Nanobody design against a HIT domain-containing protein

The target was a HIT domain-containing protein from Pseudomonadota.

Target sequence: MQVDCPLCQIDRAKLVWQDERCSVIRVDDAAHPGFCRVVWRDHVAEMTDLAAADRRHLMDVVFATEAALRQLMQPAKINLASFGNMVPHLHWHVIPRFADDRHFPESVWGPAQREGVAHPGPDTAVLARAVQAALDAR

Starting nanobody, numbered sequentially rather than by an antibody scheme: QVQLVESGGGLVQVGGSLRLSCVVSGSDISKSLLGWYRQAPGKRREMVADIFSNGSTFYAGSVKGRFTISRDNAKKTSYLQMNNVKPEDTGVYYCRLFSSSGYWGQGTQVTVSS

A model of the two together, with the target as the first chain:
């Protein structure tokens, strides 16, 4: 299962933040700048495969990523989702959404609603600092 | 419309102090990250300090312990207190407001003389 998994080895060019258990990476999506994933380090399929402390930590990083994006971009909404149908390596999508984005109010995997405005996302350095600041404020 | 206006720049002697201000008009700043950046001649603009909406701060290593960023949300103002300045602190200082559109000030010159 790990041989062809794109999340078992994180592309360093997309890395925002990491610790010994998980990483925050950028997703290259021109229609949705600021789209991030929080990726568990080990190849684990489901949240309930994690020990309780690890589940808590992963969600703390998800919430820190949301808080960072809210402060940096002031989106209309943040979407949080964990799917894994295509890549069964545990990860959470964290997606800044705007009323005038390409897909609103649909999911970013649903039908396009308009050409959309791609609101500028933060650079990697400032996003990393914001994620760490949100974790420290806990 | 959103405008950021820096002030307080000028000539300062090595080891001296200077306080920069950035007044924001046309936007509430209370939920935003505010930053200070600088650009020396022939160099890229670099981060100096950030102050988050909850008051936590981050500093470039070259200024940590010497500079202090602060904010006054009621006055829509960000401050950069520069202490024990060095020649390498010379440059144009810009404030930055993070929002759904990025905003920069016009800059204020700081010149450190020996």
């Amino acid at each position: 299962m790990q041989v062809d998994c794109p999340l078992c080895q994180i592309d360093r060019a997309k890395l925002v933040w990491q610790d010994e258990r998980c990483s925050v990476i950028r997703v290259d999506d021109a229609a949705h700048p600021g789209f991030c994933r929080v990726v568990w380090r080990d190849h684990v399929a489901e949240m309930t495969d994690l020990a309780a402390a690890d589940r808590r930590h992963l969600m703390d990083v998800v919430f820190a990523t949301e808080a960072a994006l809210r402060q940096l971009m002031q989106p209309a909404k943040i979407n949080l989702a964990s799917f894994g149908n295509m890549v069964p390596h545990l990860h959470w999508h964290v997606i800044p959404r705007f009323a005038d984005d390409r897909h609103f109010p649909e999911s970013v995997w649903g039908p396009a609603q308009r050409e959309g405005v791609a609101h500028p996302g933060p650079d990697t350095a400032v996003l990393a600092r914001a994620v760490q600041a949100a974790l420290d404020a806990r | 419309q959103v405008q950021l206006v820096e002030s307080g720049g000028g000539l300062v002697q090595v080891g001296g102090s200077l306080r920069l201000s950035c007044v924001v008009s046309g936007s509430d700043i209370s939920k935003s990250l505010l930053g200070w950046y600088r650009q020396a001649p022939g160099k890229r603009r670099e981060m100096v300090a950030d102050i988050f909406s909850n008051g936590s701060t981050f500093y470039a290593g070259s200024v940590k312990g010497r500079f202090t960023i602060s904010r006054d949300n009621a006055k829509k103002t960000s401050y950069l207190q520069m202490n024990n300045v060095k020649p390498e602190d010379t440059g144009v200082y810009y404030c930055r407001l993070f929002s759904s559109s990025g905003y920069w000030g016009q800059g204020t010159q700081v010149t450190v003389s020996s």

All structures and binding changes described here are computational predictions, not experimental observations.

The first mutant carried D50M in CDR2 and was predicted to bind the target far less avidly than the starting design. Binder D50 had formed a salt bridge with target R129, which an uncharged methionine cannot make. The mutant could not be placed reliably on the target, so the lost charge pair is only the likely cause. The starting design remained the current lead.

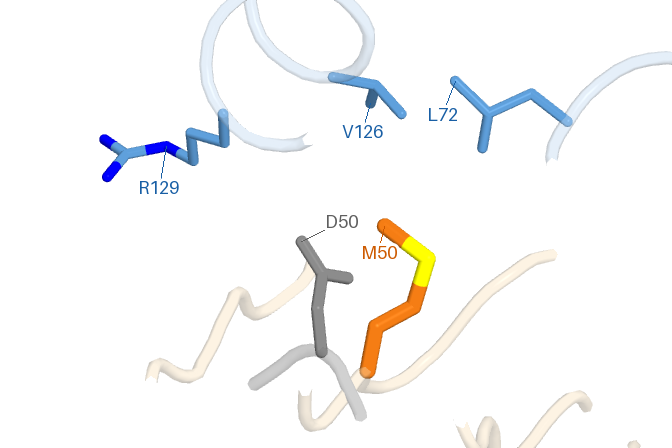
D50M is shown with the old side chain in gray, the new one in orange, and target L72, V126 and R129 in blue. Dashes in these pictures mark polar contacts in a single prediction; some don't hold up in repeat predictions, and the text doesn't count them.

The F98L mutant, altered in CDR3, was expected to show much weaker binding than the current lead. Binder F98 had rested against target L72 and V126, a hydrophobic patch formed by helical residues. With leucine, no dependable binding mode emerged. Hydrophobicity alone was apparently not enough, and the patch may need the reach and flat shape of the phenyl ring.

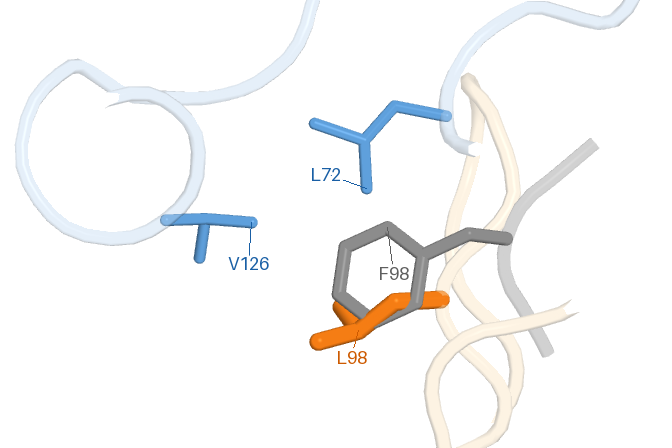
The binder's F98L replacement is shown beside target L72 and V126.

Under L33A, in CDR1, the predicted affinity rose sharply, and this mutant became the current lead. Leucine had lain against target Q71 and L72, with a backbone hydrogen bond to Q71. Alanine gave up the packing and bonded to Q71 backbone to backbone. Elsewhere, binder S53 settled against target Q71, binder S56 met target A133, and binder S100 hydrogen-bonded to the backbone of target P120. Removing bulk may have let the surrounding loops seat more closely.

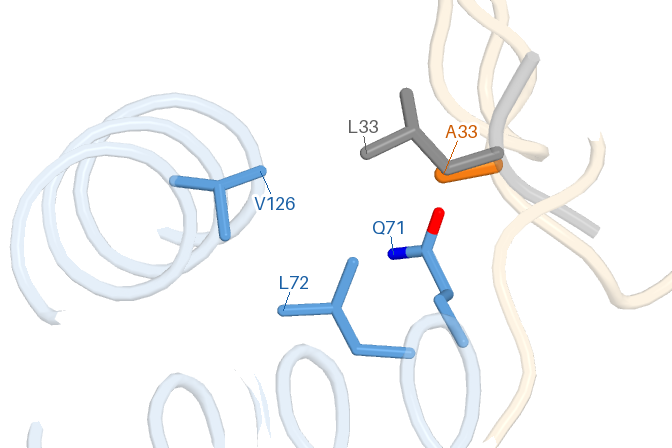
L33A is shown with target Q71, L72 and V126.

With F98W added to the new lead, modelled binding weakened greatly, and the replacement was dropped. Binder F98 had contacted target L72 and V126 while its backbone hydrogen-bonded to target Q74. The tryptophan mutant gave no trustworthy arrangement to compare with this. Since both a smaller and a larger hydrophobic residue fared badly, the site probably calls for a close match of shape.

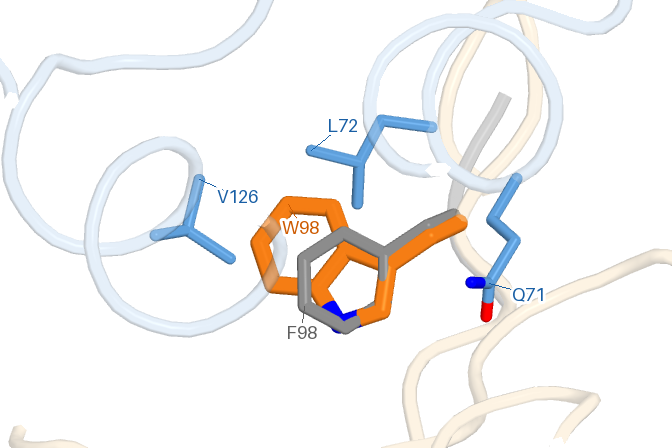
The binder's F98W replacement is overlaid on the earlier design's pose, with target Q71, L72 and V126.

For predicted binding, the CDR1 replacement S32D was inconsequential. Aspartate hydrogen-bonded to target Q74, as serine had, and binder S99 gained a bond to the same residue. At target Q71, binder A33 traded its backbone bond for packing, and binder S53 lost its packing. These shifts may have cancelled out, and the current lead kept S32.

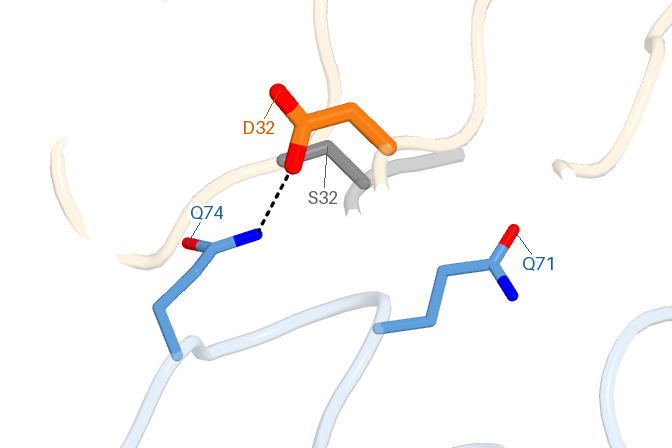
S32D is shown next to target Q71 and Q74.

The binder with F52W, in CDR2, was predicted to bind much less avidly than the current lead and was set aside. F52 had nestled among target Q71, R129, A130 and A133, bridging two helical stretches. The mutant's position on the target was uncertain, but a plausible reading is that the larger indole ring did not fit the space occupied by phenylalanine.

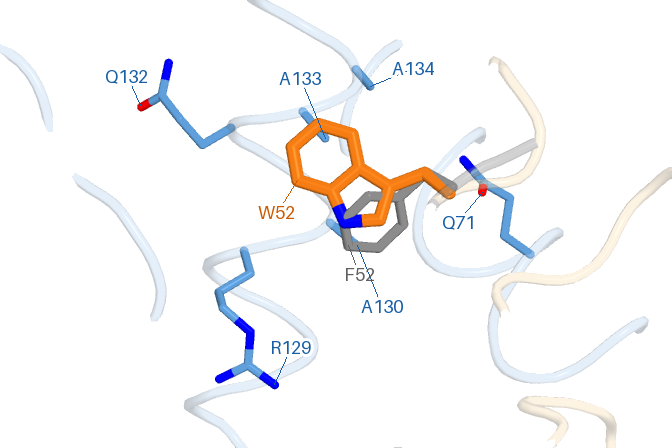
F52W is overlaid on the earlier design's pose, among target residues including Q71, R129, A130 and A133.

The S100K mutant, changed in CDR3, was expected to show far weaker binding than the current lead. Serine had sat against target loop residues H119 and P120 and hydrogen-bonded to the P120 backbone. No credible complex was obtained with lysine. A long, charged side chain may be unable to reproduce the close approach of a small hydroxyl group, and S100 stayed.

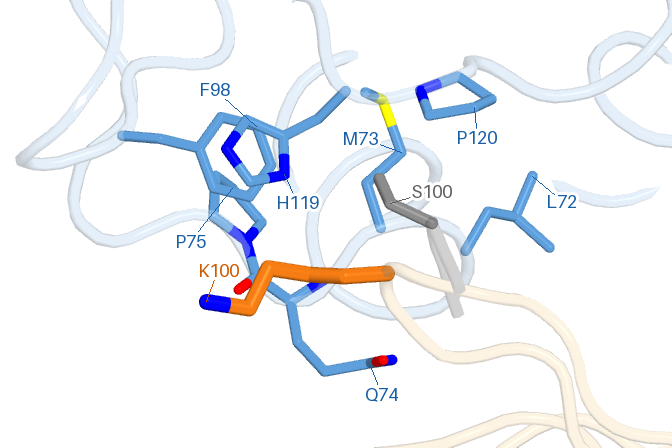
S100K is overlaid on the earlier design's pose, near target residues including M73, Q74, H119 and P120.

Under F58Y, in CDR2, the computed affinity did not move appreciably. Phenylalanine had touched target R129, Q132 and A133, whereas tyrosine kept only R129, and binder S56 lost its contact with target A133. The added hydroxyl found no hydrogen-bonding partner on the target. The contacts do not explain why the reduced packing cost so little. The current lead retained F58.

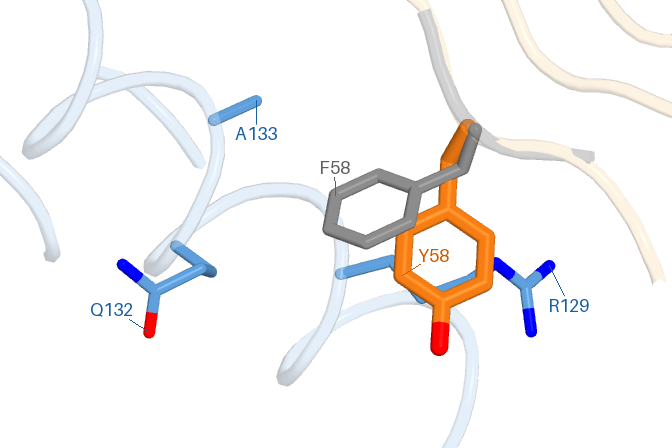
F58Y is shown with target R129, Q132 and A133.

With F52L, predicted binding weakened severely, leaving the current lead unchanged. In place of the ring's contacts with target Q71, R129, A130 and A133, there was no well-defined interface to inspect. Taken with F52W, this suggested that binder position 52 depends on the particular size and shape of phenylalanine, much like position 98.

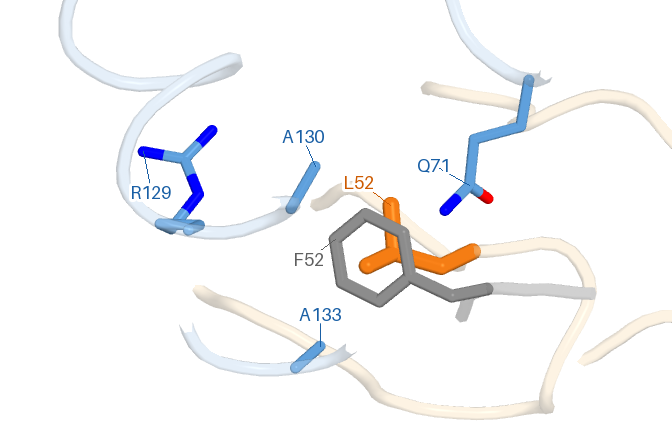
F52L is shown with target Q71, R129, A130 and A133.

For modelled binding, N54Y in CDR2 made little difference and was not carried forward. Asparagine had bonded to the backbone of target A133 and touched A137. Tyrosine spread across target A67, Q71, A133, A134 and A137 and bonded to the A130 backbone. Binder K31, A33 and S56 also gained contacts, but binder F52 lost its packing with target R129, as did binder S53 with target Q71. The wider footprint may have been offset by poorer seating of its neighbours.

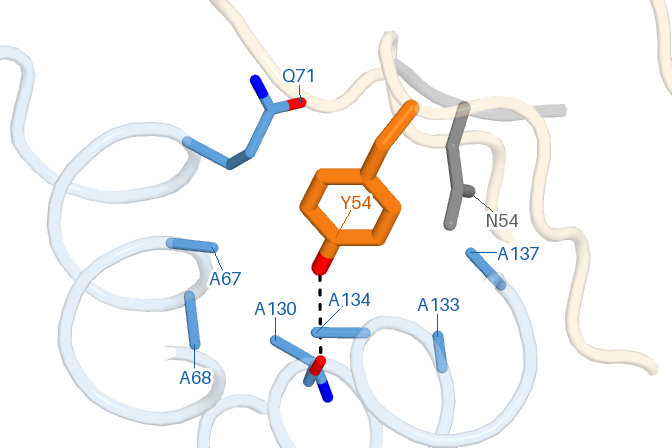
N54Y is shown among target residues including A67, Q71, A130, A133 and A137.

The binder with S100G was predicted to bind less avidly than the current lead and was not kept. Glycine only grazed target L72, M73, Q74 and P120, without serine's packing on H119 and P120 or its bond to the P120 backbone. Binder S99 gained a hydrogen bond to target Q74 but lost its backbone pairing with target L72. Alongside S100K, this implied that the position suits a side chain that is small yet able to reach the target loop.

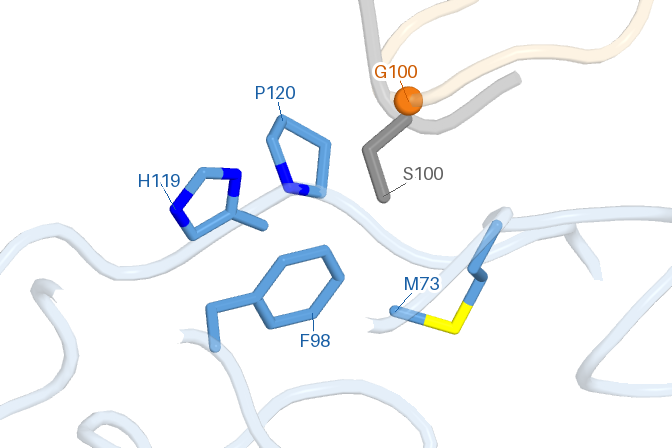
S100G is shown with the target's M73, F98, H119 and P120.

The N54L mutant was expected to show binding on par with the current lead. Leucine preserved the contact with target A137 and gave up the hydrogen bond to the target A133 backbone. With asparagine, tyrosine and leucine all faring alike, that bond seemed dispensable and the position tolerant. N54 remained in place.

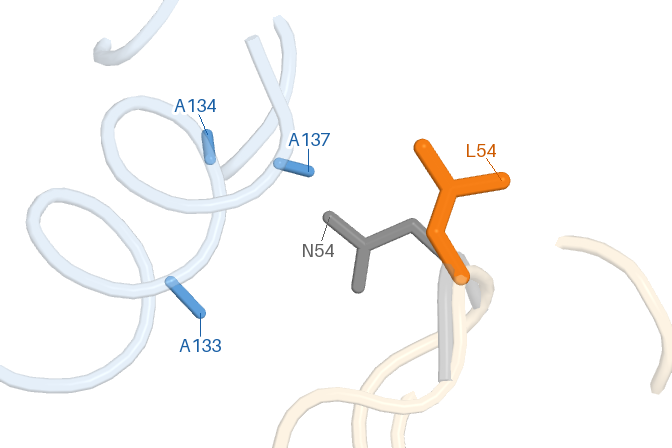
N54L is shown beside target A133, A134 and A137.

Under S56V, in CDR2, the predicted affinity moved upward, and the replacement joined L33A in the current lead. Valine leaned on target A133 just as serine had, while binder S53 lost its packing against target Q71. The contacts alone therefore do not account for the gain. One possibility is that a branched, nonpolar side chain covers the alanine methyl group better than a hydroxyl-bearing one does.

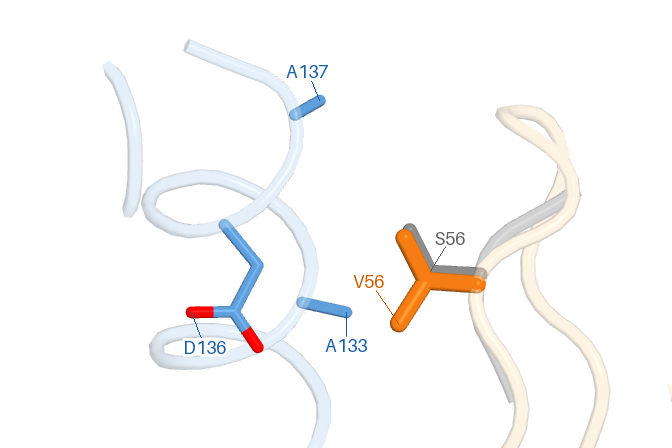
S56V is shown with target A133, D136 and A137.

With S53W, also in CDR2, computed binding improved, and the current lead now carried it along with L33A and S56V. Serine had hydrogen-bonded to target Q71 through both side chain and backbone. Tryptophan kept the backbone bond and lay across target A67, R70 and Q71, while binder K31 gained a backbone hydrogen bond to target Q74. Covering this helical surface with a broad ring probably outweighed the lost hydroxyl bond.

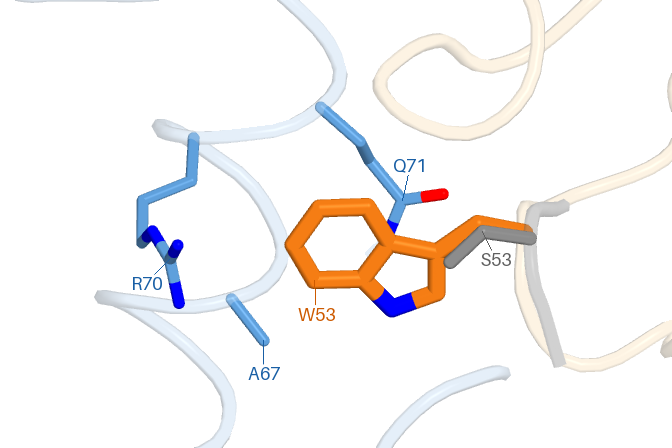
S53W is shown against target A67, R70 and Q71.

For predicted binding, the CDR3 replacement S99I was very harmful and was discarded. S99 had paired backbone to backbone with target L72, whereas isoleucine pressed against target Q74. The L72 bond passed to binder S100, which lost contact with target H119, and binder S101 met target P120. Backbone bonds from binder A33 to target Q71 and from binder F98 to target Q74 disappeared. The bulky, branched residue seems to have shifted CDR3 and disturbed CDR1 with it.

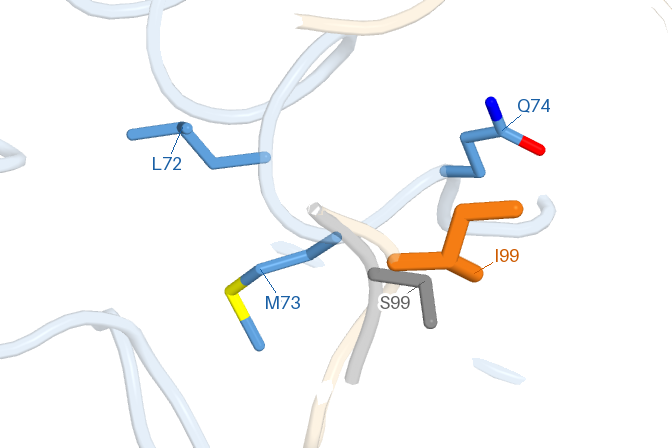
S99I is shown with target L72, M73 and Q74.

The best design overall combined L33A, S53W and S56V. It was predicted to bind far better than the starting nanobody, and its interface was modelled with confidence.

Final sequence: QVQLVESGGGLVQVGGSLRLSCVVSGSDISKSALGWYRQAPGKRREMVADIFWNGVTFYAGSVKGRFTISRDNAKKTSYLQMNNVKPEDTGVYYCRLFSSSGYWGQGTQVTVSS

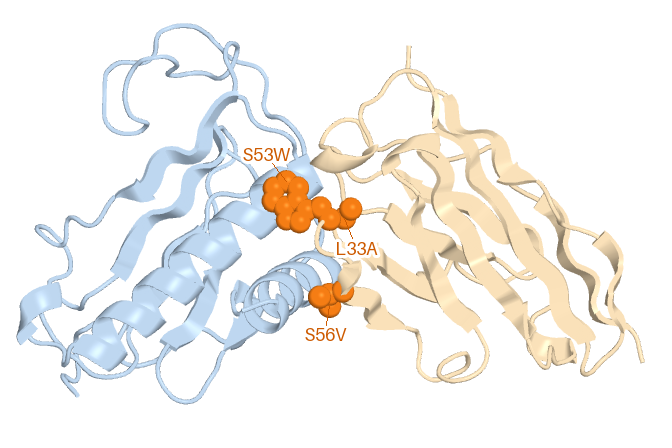
The whole final complex is shown with the target in pale blue, the binder in pale orange, and the side chains changed by L33A, S53W and S56V as orange spheres.

The predictions favor a binder that covers the target's helical surfaces around Q71 and L72 and from V126 to A137 with closely fitted side chains. On the binder, they favor phenylalanine at 52, between target Q71 and the R129 to A133 stretch, and at 98, against target L72 and V126. They also favor aspartate at 50 opposite target R129, although methionine was the only alternative tried. The largest gain came from a small residue, alanine, at binder position 33. Nonpolar bulk helped at 53, with tryptophan over target A67, R70 and Q71, and at 56, with valine on target A133. In CDR3, serine is favored at 99, where the backbone pairs with target L72, and at 100, beside target H119 and P120.

Binder positions 32, 54 and 58 accepted the replacements tried without predicted benefit, even when contacts were added. The predictions argue against removing the charge at 50, resizing either phenylalanine at 52 or 98, placing lysine or glycine at 100, or adding branched bulk at 99 that may unsettle the backbone hydrogen bonds along target Q71 to Q74.